A lysine on an exposed strand stands at the middle of this site, with a helix nearby and further strands alongside. The target is a PaaI family thioesterase from Arenibacter, possibly one domain of it.

Target sequence: MTEKNYKDYLIRSFGKSEILKLMKAKIVTIDSGRFEMKIPREKFMLRPAGMYNGSTIASLADLSSGYAVATTKAIGSYFATVELKVNYLSPAIGDELKAKAKVIKSGKILSVVSSDIFSVMKDREKHIATALVTIMQIKNLDNNEQVD

The binder is an 81-residue miniprotein, starting from this sequence: SEILPPETKNEAQDIVNRKVAREARKEFGPDVEFGQLADALIVYDEKGKKLLKVDVTATPIKDENGKLKAWRVATKTTRNN

The predicted pose of the binder on its target:
Amino acid sequence: MTEKNYKDYLIRSFGKSEILKLMKAKIVTIDSGRFEMKIPREKFMLRPAGMYNGSTIASLADLSSGYAVATTKAIGSYFATVELKVNYLSPAIGDELKAKAKVIKSGKILSVVSSDIFSVMKDREKHIATALVTIMQIKNLDNNEQVD
Amino acid sequence: SEILPPETKNEAQDIVNRKVAREARKEFGPDVEFGQLADALIVYDEKGKKLLKVDVTATPIKDENGKLKAWRVATKTTRNN
Repeated sequence: MTEKNYKDYLIRSFGKSEILKLMKAKIVTIDSGRFEMKIPREKFMLRPAGMYNGSTIASLADLSSGYAVATTKAIGSYFATVELKVNYLSPAIGDELKAKAKVIKSGKILSVVSSDIFSVMKDREKHIATALVTIMQIKNLDNNEQVD
Repeated sequence: SEILPPETKNEAQDIVNRKVAREARKEFGPDVEFGQLADALIVYDEKGKKLLKVDVTATPIKDENGKLKAWRVATKTTRNN
């Protein structure tokens, strides 16, 4: 397969991920070094007051960053998050959340990603969180370990 | 096209996606895989070959006061031979 098939590989990987299925996540954009995704508003994602939990936002930052790194690496590469720092900028209120991840540095072992999280209401986006994520490429020594 | 009851755009697309998935499994067997990019649902065989792309367009139907009444959902299927 050619490197142009990397988008189909990632689309399939995304579609097989159980956590992404649970979140009803959808890919918005896949480009080299850029990955955008969105999730709808679901009751389990919310605090009692109706805003998205910080844990939901952090999960979105982590997942979008892993896929962003994957767009810069060989098909079948495996990853683990080493560090996730999230700054919550505003209450997350809206009909969906959108993550926009951009690879800052794609290193051989470590990659650094900026993931920005937006709440969306009636097609208006509000920047509610920003994250800096360090992703490590890991070896698949026995072909028995995969990271989604 | 199809007119669906008043729900969110995501719910309207999910209804269509489930229908497409059922039809794809009937046509291509139970081992097909599904992906999504933007508003398109993509069907793959188990080896990763793209079989179909179904572009889904959902537009709101509003009453004279601008209140959401329903969704018009249209699909366009592109087959990969």

All structures and changes in binding here come from computation, not experiment. Each variant makes substitutions in the binder and is compared with the reference, the best design so far.

What happens with glutamine 13 to phenylalanine and leucine 37 to lysine?

Result: Predicted binding is far weaker, with no reliable pose. In the reference, Gln13 hydrogen-bonds to target Lys26, while Leu37, on the second strand, rests against target Ile11, Ile27 and Ile30. A charge probably suits that oily patch poorly, though either substitution could be responsible.

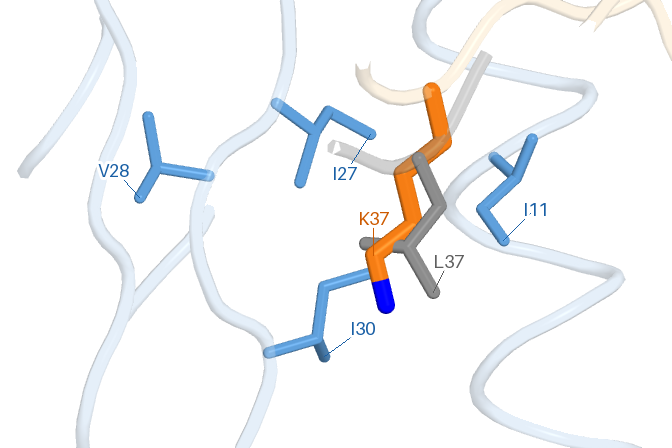
Leucine 37 to lysine near target Ile11, Ile27, Val28 and Ile30, with the old side chain gray, the new orange and the target blue. Each close-up shows one of several predicted models, with close polar atoms joined by dashes; the text goes by what most predictions agree on, which may be fewer bonds.

How do alanine 38 to valine and glycine 48 to glutamine fare?

Result: Predicted binding falls sharply, and the placement becomes uncertain. Loop residue Ala38 pairs its backbone with target Ile27, whereas Gly48 only grazes target Arg12. Branched valine may disturb the pairing, or the other loop may need glycine's flexibility.

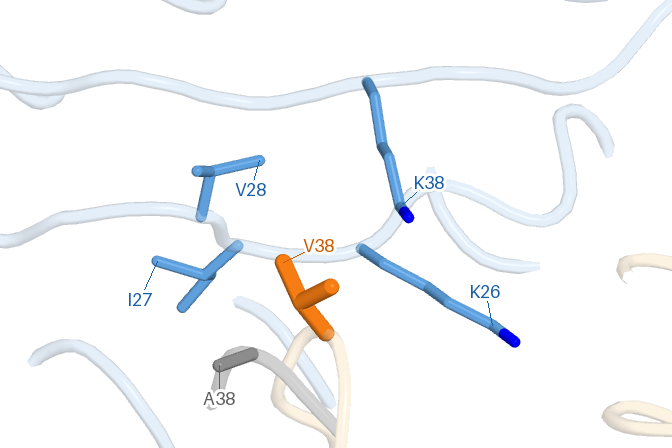
Alanine 38 to valine, overlaid on the reference pose, near target Lys26, Ile27, Val28 and Lys38.

What about leucine 37 to proline with glutamate 46 to leucine?

Result: Much weaker binding is predicted, without a dependable pose. Loop residue Glu46 hardly meets target Arg12, so suspicion falls on losing Leu37's reach into the target's isoleucines.

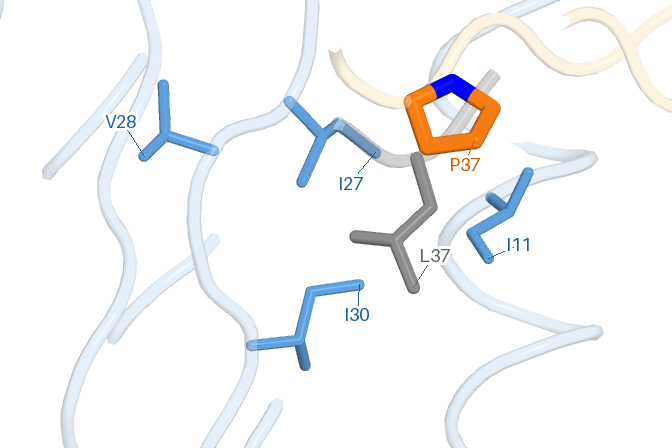
Leucine 37 to proline near target Ile11, Ile27, Val28 and Ile30.

What follows from isoleucine 42 to valine and lysine 50 to tyrosine?

Result: Predicted binding weakens greatly, and no convincing complex forms. Ile42, on the third strand, contacts target Ile11, and Lys50 forms a salt bridge with target Asp8. Valine is shorter and tyrosine uncharged, so both contacts may suffer.

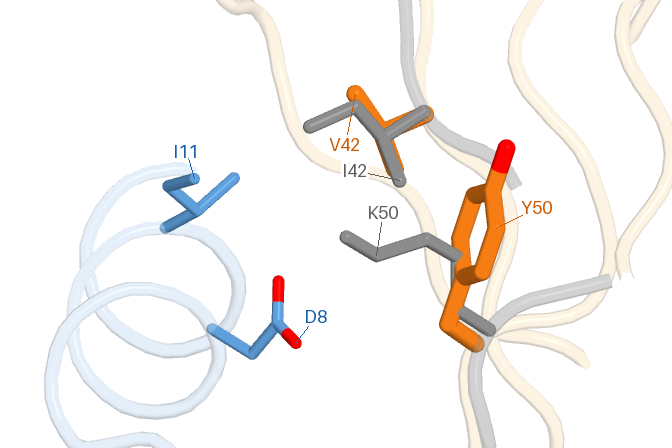
Lysine 50 to tyrosine and isoleucine 42 to valine near target Asp8 and Ile11.

Suppose a variant combines phenylalanine 34 to aspartate, glutamine 36 to asparagine, leucine 37 to lysine and lysine 47 to tyrosine?

Result: It is predicted to bind far more weakly, in no settled position. Phe34 and Lys47 scarcely touch the target, but Gln36 lies against target Lys26 and hydrogen-bonds to the Ile27 backbone. Lysine at binder position 37 is again a suspect.

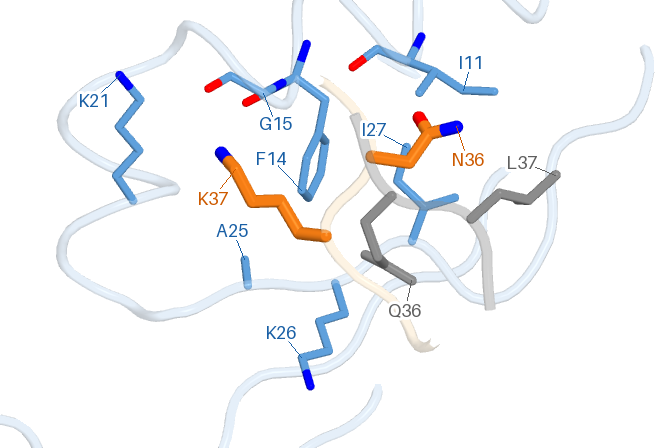
Glutamine 36 to asparagine and leucine 37 to lysine, overlaid on the reference pose, near target Ile11, Lys26 and Ile27.

How does the binder take glutamate 33 to serine, glutamine 36 to lysine, leucine 37 to serine and alanine 38 to proline?

Result: Predicted binding drops steeply, leaving no trustworthy pose. Serine cannot replace Glu33's salt bridges to target Arg12 and Lys16, or Leu37's nonpolar bulk. Proline also lacks the backbone hydrogen that Ala38 may donate to target Ile27.

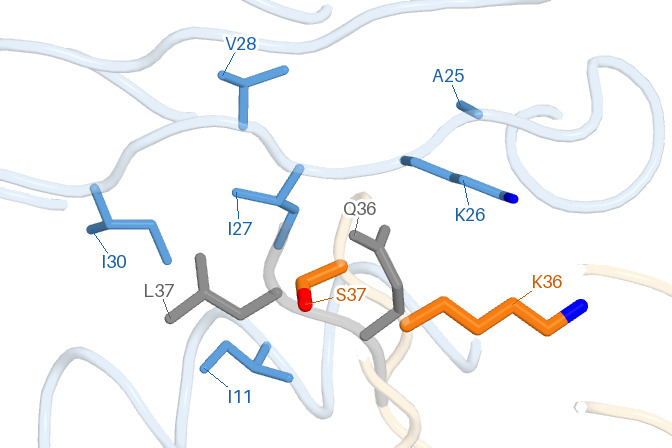
Glutamine 36 to lysine and leucine 37 to serine, overlaid on the reference pose, near target Ile11, Lys26, Ile27 and Ile30.

What comes of asparagine 10 to leucine, glutamate 33 to glutamine, alanine 38 to valine and tyrosine 44 to leucine?

Result: Far weaker binding is expected, and the pose is unresolved. In the reference, Asn10 touches target Pro40, and Tyr44 hydrogen-bonds to target Asp8 while covering Ile11 and Arg12. Losing that hydroxyl and Glu33's charge could loosen the hold on the target helix.

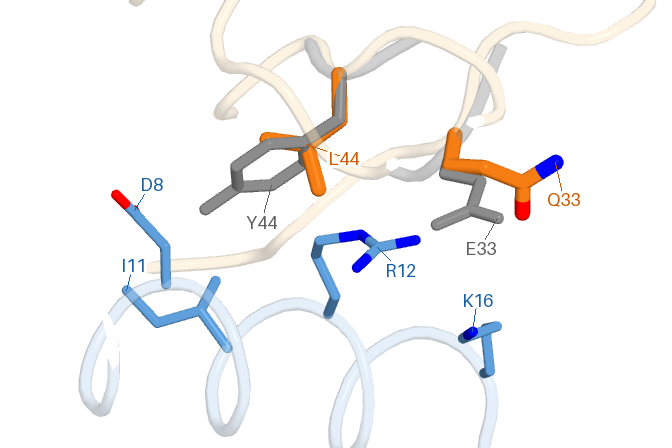
Glutamate 33 to glutamine and tyrosine 44 to leucine, overlaid on the reference pose, near target Asp8, Ile11, Arg12 and Lys16.

What do asparagine 10 to tyrosine and asparagine 65 to lysine do?

Result: Predicted binding is stronger, and this variant becomes the reference. Where Asn10 met target Pro40, Tyr10 reaches from the first helix to target Asp95 and Glu96, hydrogen-bonding to the aspartate. Binder Lys9 gains a salt bridge with target Asp123. Position 65 makes no lasting contact, so the tyrosine is the likelier contributor.

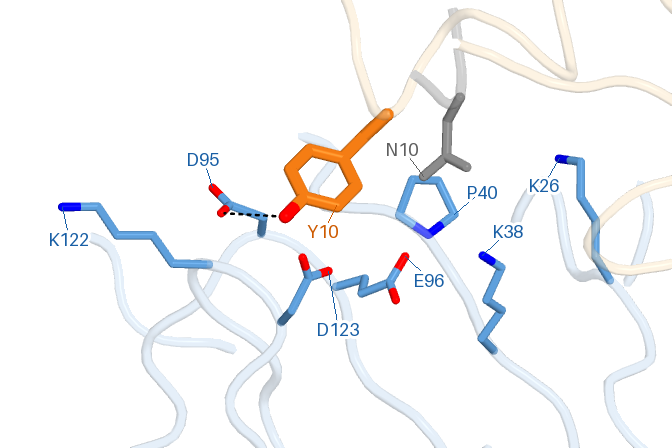
Asparagine 10 to tyrosine near target Pro40, Asp95, Glu96 and Asp123.

Where do proline 30 to aspartate and alanine 38 to glutamate lead?

Result: Predicted binding is much weaker, so neither is kept. Glu38 retains alanine's contacts with target Ile27 and Val28 and adds a salt bridge to target Lys38. However, Tyr10 loses its packing on target Asp95 and Glu96, and Lys9 loses its bridge. Position 30 stays off the interface, so its contacts explain little, though proline may help shape that loop.

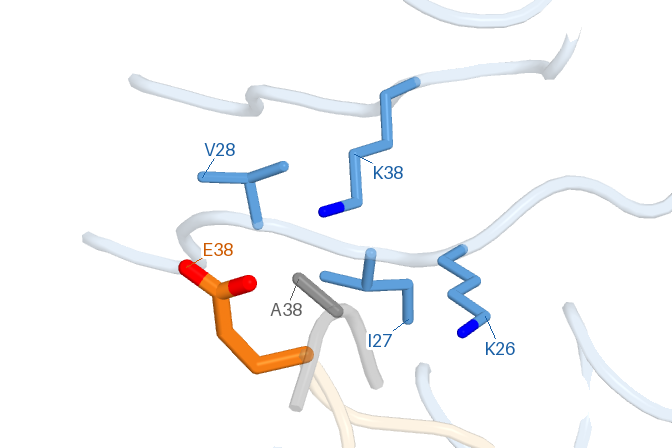
Alanine 38 to glutamate near target Lys26, Ile27, Val28 and Lys38.

What is the effect of asparagine 17 to glutamine and glutamate 46 to lysine?

Result: Stronger binding is predicted, and both carry forward. Asn17 only brushed target Lys26, but the longer Gln17 hydrogen-bonds to it from the first helix. Position 46 gives up a backbone hydrogen bond to target Arg12. Tyr10 shifts toward target Lys26 and the Lys24 backbone, while binder Thr8 takes over against target Asp95.

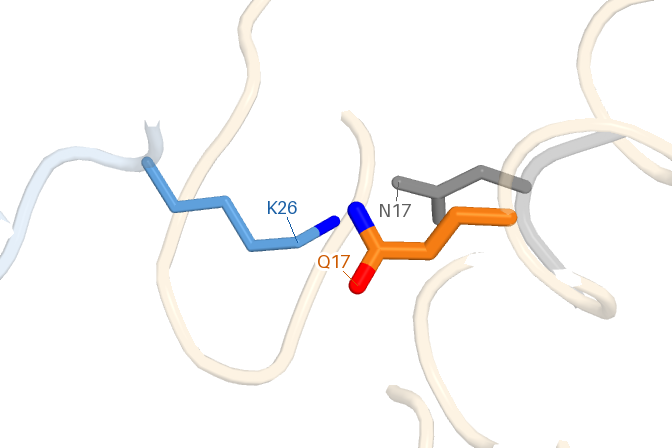
Asparagine 17 to glutamine beside target Lys26.

And glutamine 17 to leucine with glutamate 33 to lysine?

Result: Predicted binding weakens markedly. Leu17 cannot hydrogen-bond to target Lys26, and Lys33 loses contact with target Arg12 and Lys16. Charge repulsion plausibly adds to the cost.

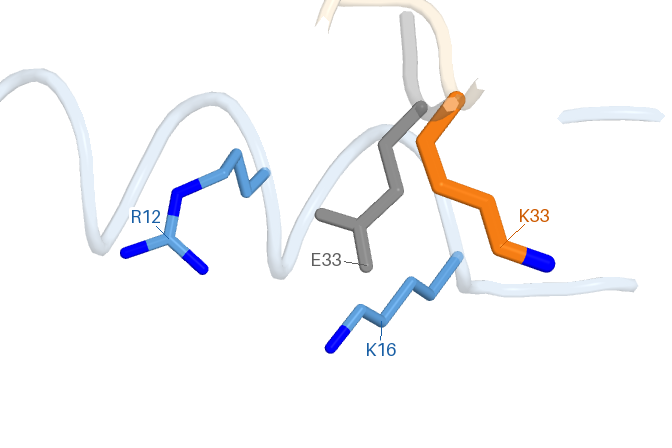
Glutamate 33 to lysine near target Arg12 and Lys16.

What happens under tyrosine 10 to valine and tyrosine 44 to glutamine?

Result: There is a large loss of predicted binding, with no credible pose. In the reference, Tyr10 nestles among target Lys26, Lys38, Ile39, Pro40 and Glu96, hydrogen-bonding to the backbones of Lys24 and Lys38. Valine is probably too short for this, and glutamine lacks Tyr44's broad face for the target helix.

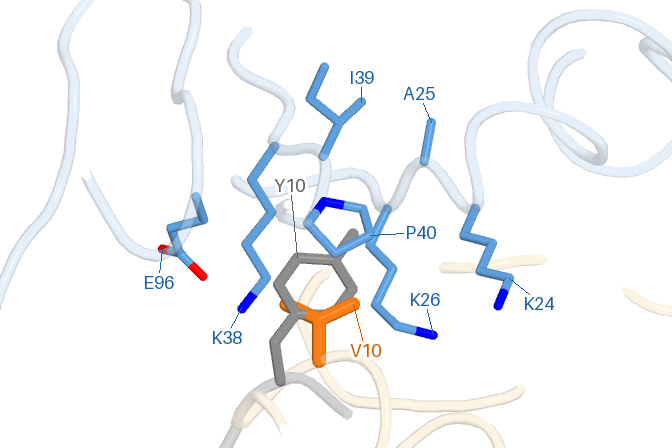
Tyrosine 10 to valine near target Lys24, Lys26, Lys38, Ile39, Pro40 and Glu96.

How about tyrosine 10 to phenylalanine and leucine 37 to phenylalanine?

Result: The variant is expected to bind much more weakly. Phe10 keeps most of the packing but loses the hydrogen bonds. Phe37 adds target Thr29 and Ile30 to leucine's contacts, while binder Asp14 loses its salt bridge with target Lys26. The missing hydroxyl, the extra bulk or both may be to blame.

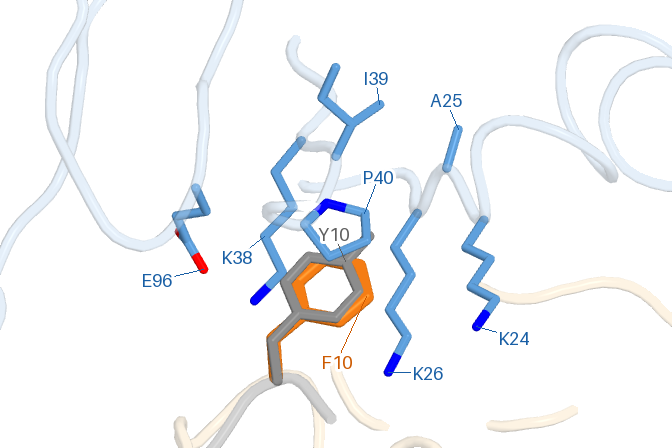
Tyrosine 10 to phenylalanine near target Lys24, Lys26, Lys38, Ile39, Pro40 and Glu96.

What do arginine 18 to lysine and glutamate 33 to methionine bring?

Result: Predicted binding is weaker. Arg18 sat near the like-charged target Lys24, and Lys18 stays clear. But Met33 forfeits the salt bridges to target Arg12 and Lys16, and Tyr10 loses target Lys38 and Ile39. Those losses seem to outweigh any relief from repulsion.

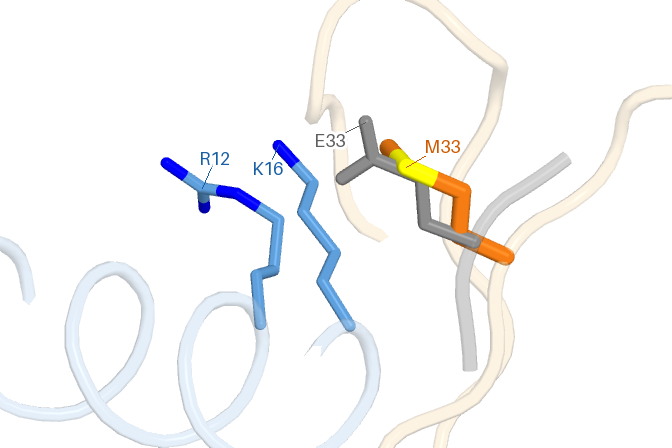
Glutamate 33 to methionine near target Arg12 and Lys16.

What about glutamine 13 to lysine, glutamine 36 to proline, alanine 38 to glutamate and lysine 46 to arginine?

Result: Predicted binding strengthens, making this the new reference. Pro36 trades packing on target Lys26 for Phe14 and Gly15, and keeps the backbone bond to Ile27, presumably through its carbonyl. Glu38 again bridges to target Lys38, which suggests that its earlier setback involved the accompanying Asp30. Positions 13 and 46 make little or no contact before or after. No single substitution can claim the gain.

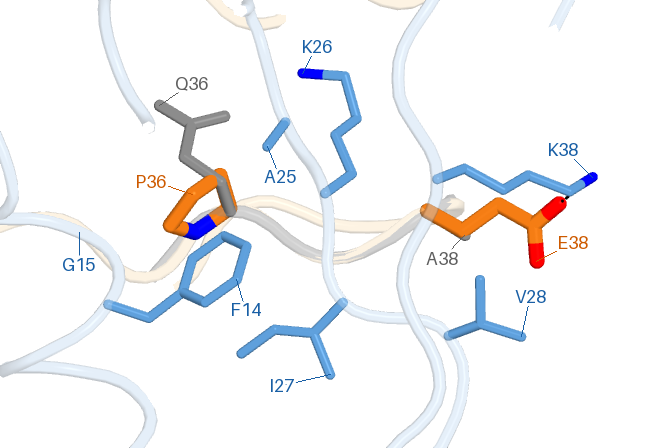
Glutamine 36 to proline and alanine 38 to glutamate near target Phe14, Gly15, Ile27, Val28 and Lys38.

How do glycine 35 to arginine and glutamate 38 to valine turn out?

Result: Far weaker binding is predicted, with no secure placement. Gly35 lies just within reach of target Ile11, where arginine may not fit, and valine cannot keep Glu38's salt bridge to target Lys38. Every variant with Val38 fares poorly, although none tests it alone.

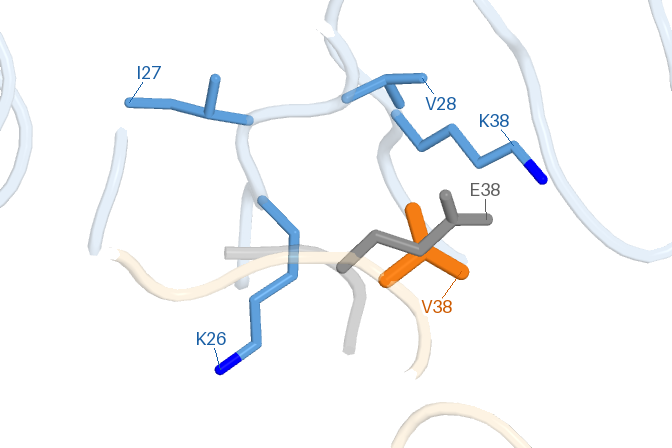
Glutamate 38 to valine near target Lys26, Ile27, Val28 and Lys38.

The best design overall carries Tyr10, Lys13, Gln17, Pro36, Glu38, Arg46 and Lys65. Its modelled interface is confident, and its predicted binding is far stronger than at the start.

Final sequence: SEILPPETKYEAKDIVQRKVAREARKEFGPDVEFGPLEDALIVYDRKGKKLLKVDVTATPIKDEKGKLKAWRVATKTTRNN

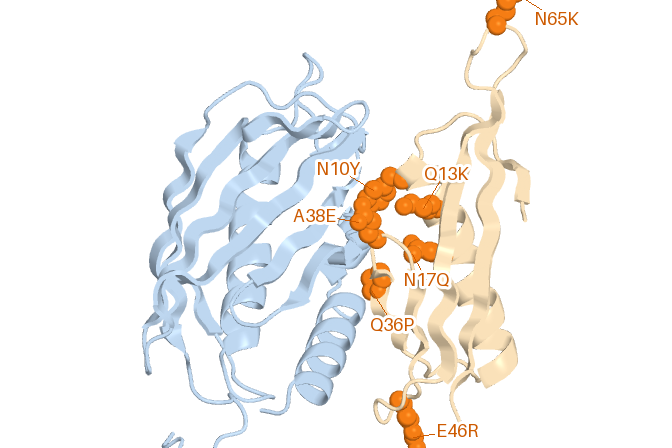
The final complex, with the target pale blue, the binder pale orange and side chains that differ from the start as orange spheres.

The predictions favor a binder that pairs its backbone with target Ile27 through positions 36 and 38, where proline and glutamate suit, and sets Leu37 against target Ile11 and Ile27. Around this center they favor complementary charges: binder Glu33 for target Arg12 and Lys16, Glu38 for target Lys38, Lys50 for target Asp8, and Asp14 with polar Gln17 for target Lys26. Binder Tyr10 and Tyr44 supply both broad packing and hydrogen bonds.

They disfavor a charged, small or bulky replacement for Leu37, a neutral or positive residue at binder position 33, valine at 38, and losing either tyrosine. Because substitutions always come in groups here, each preference remains an inference.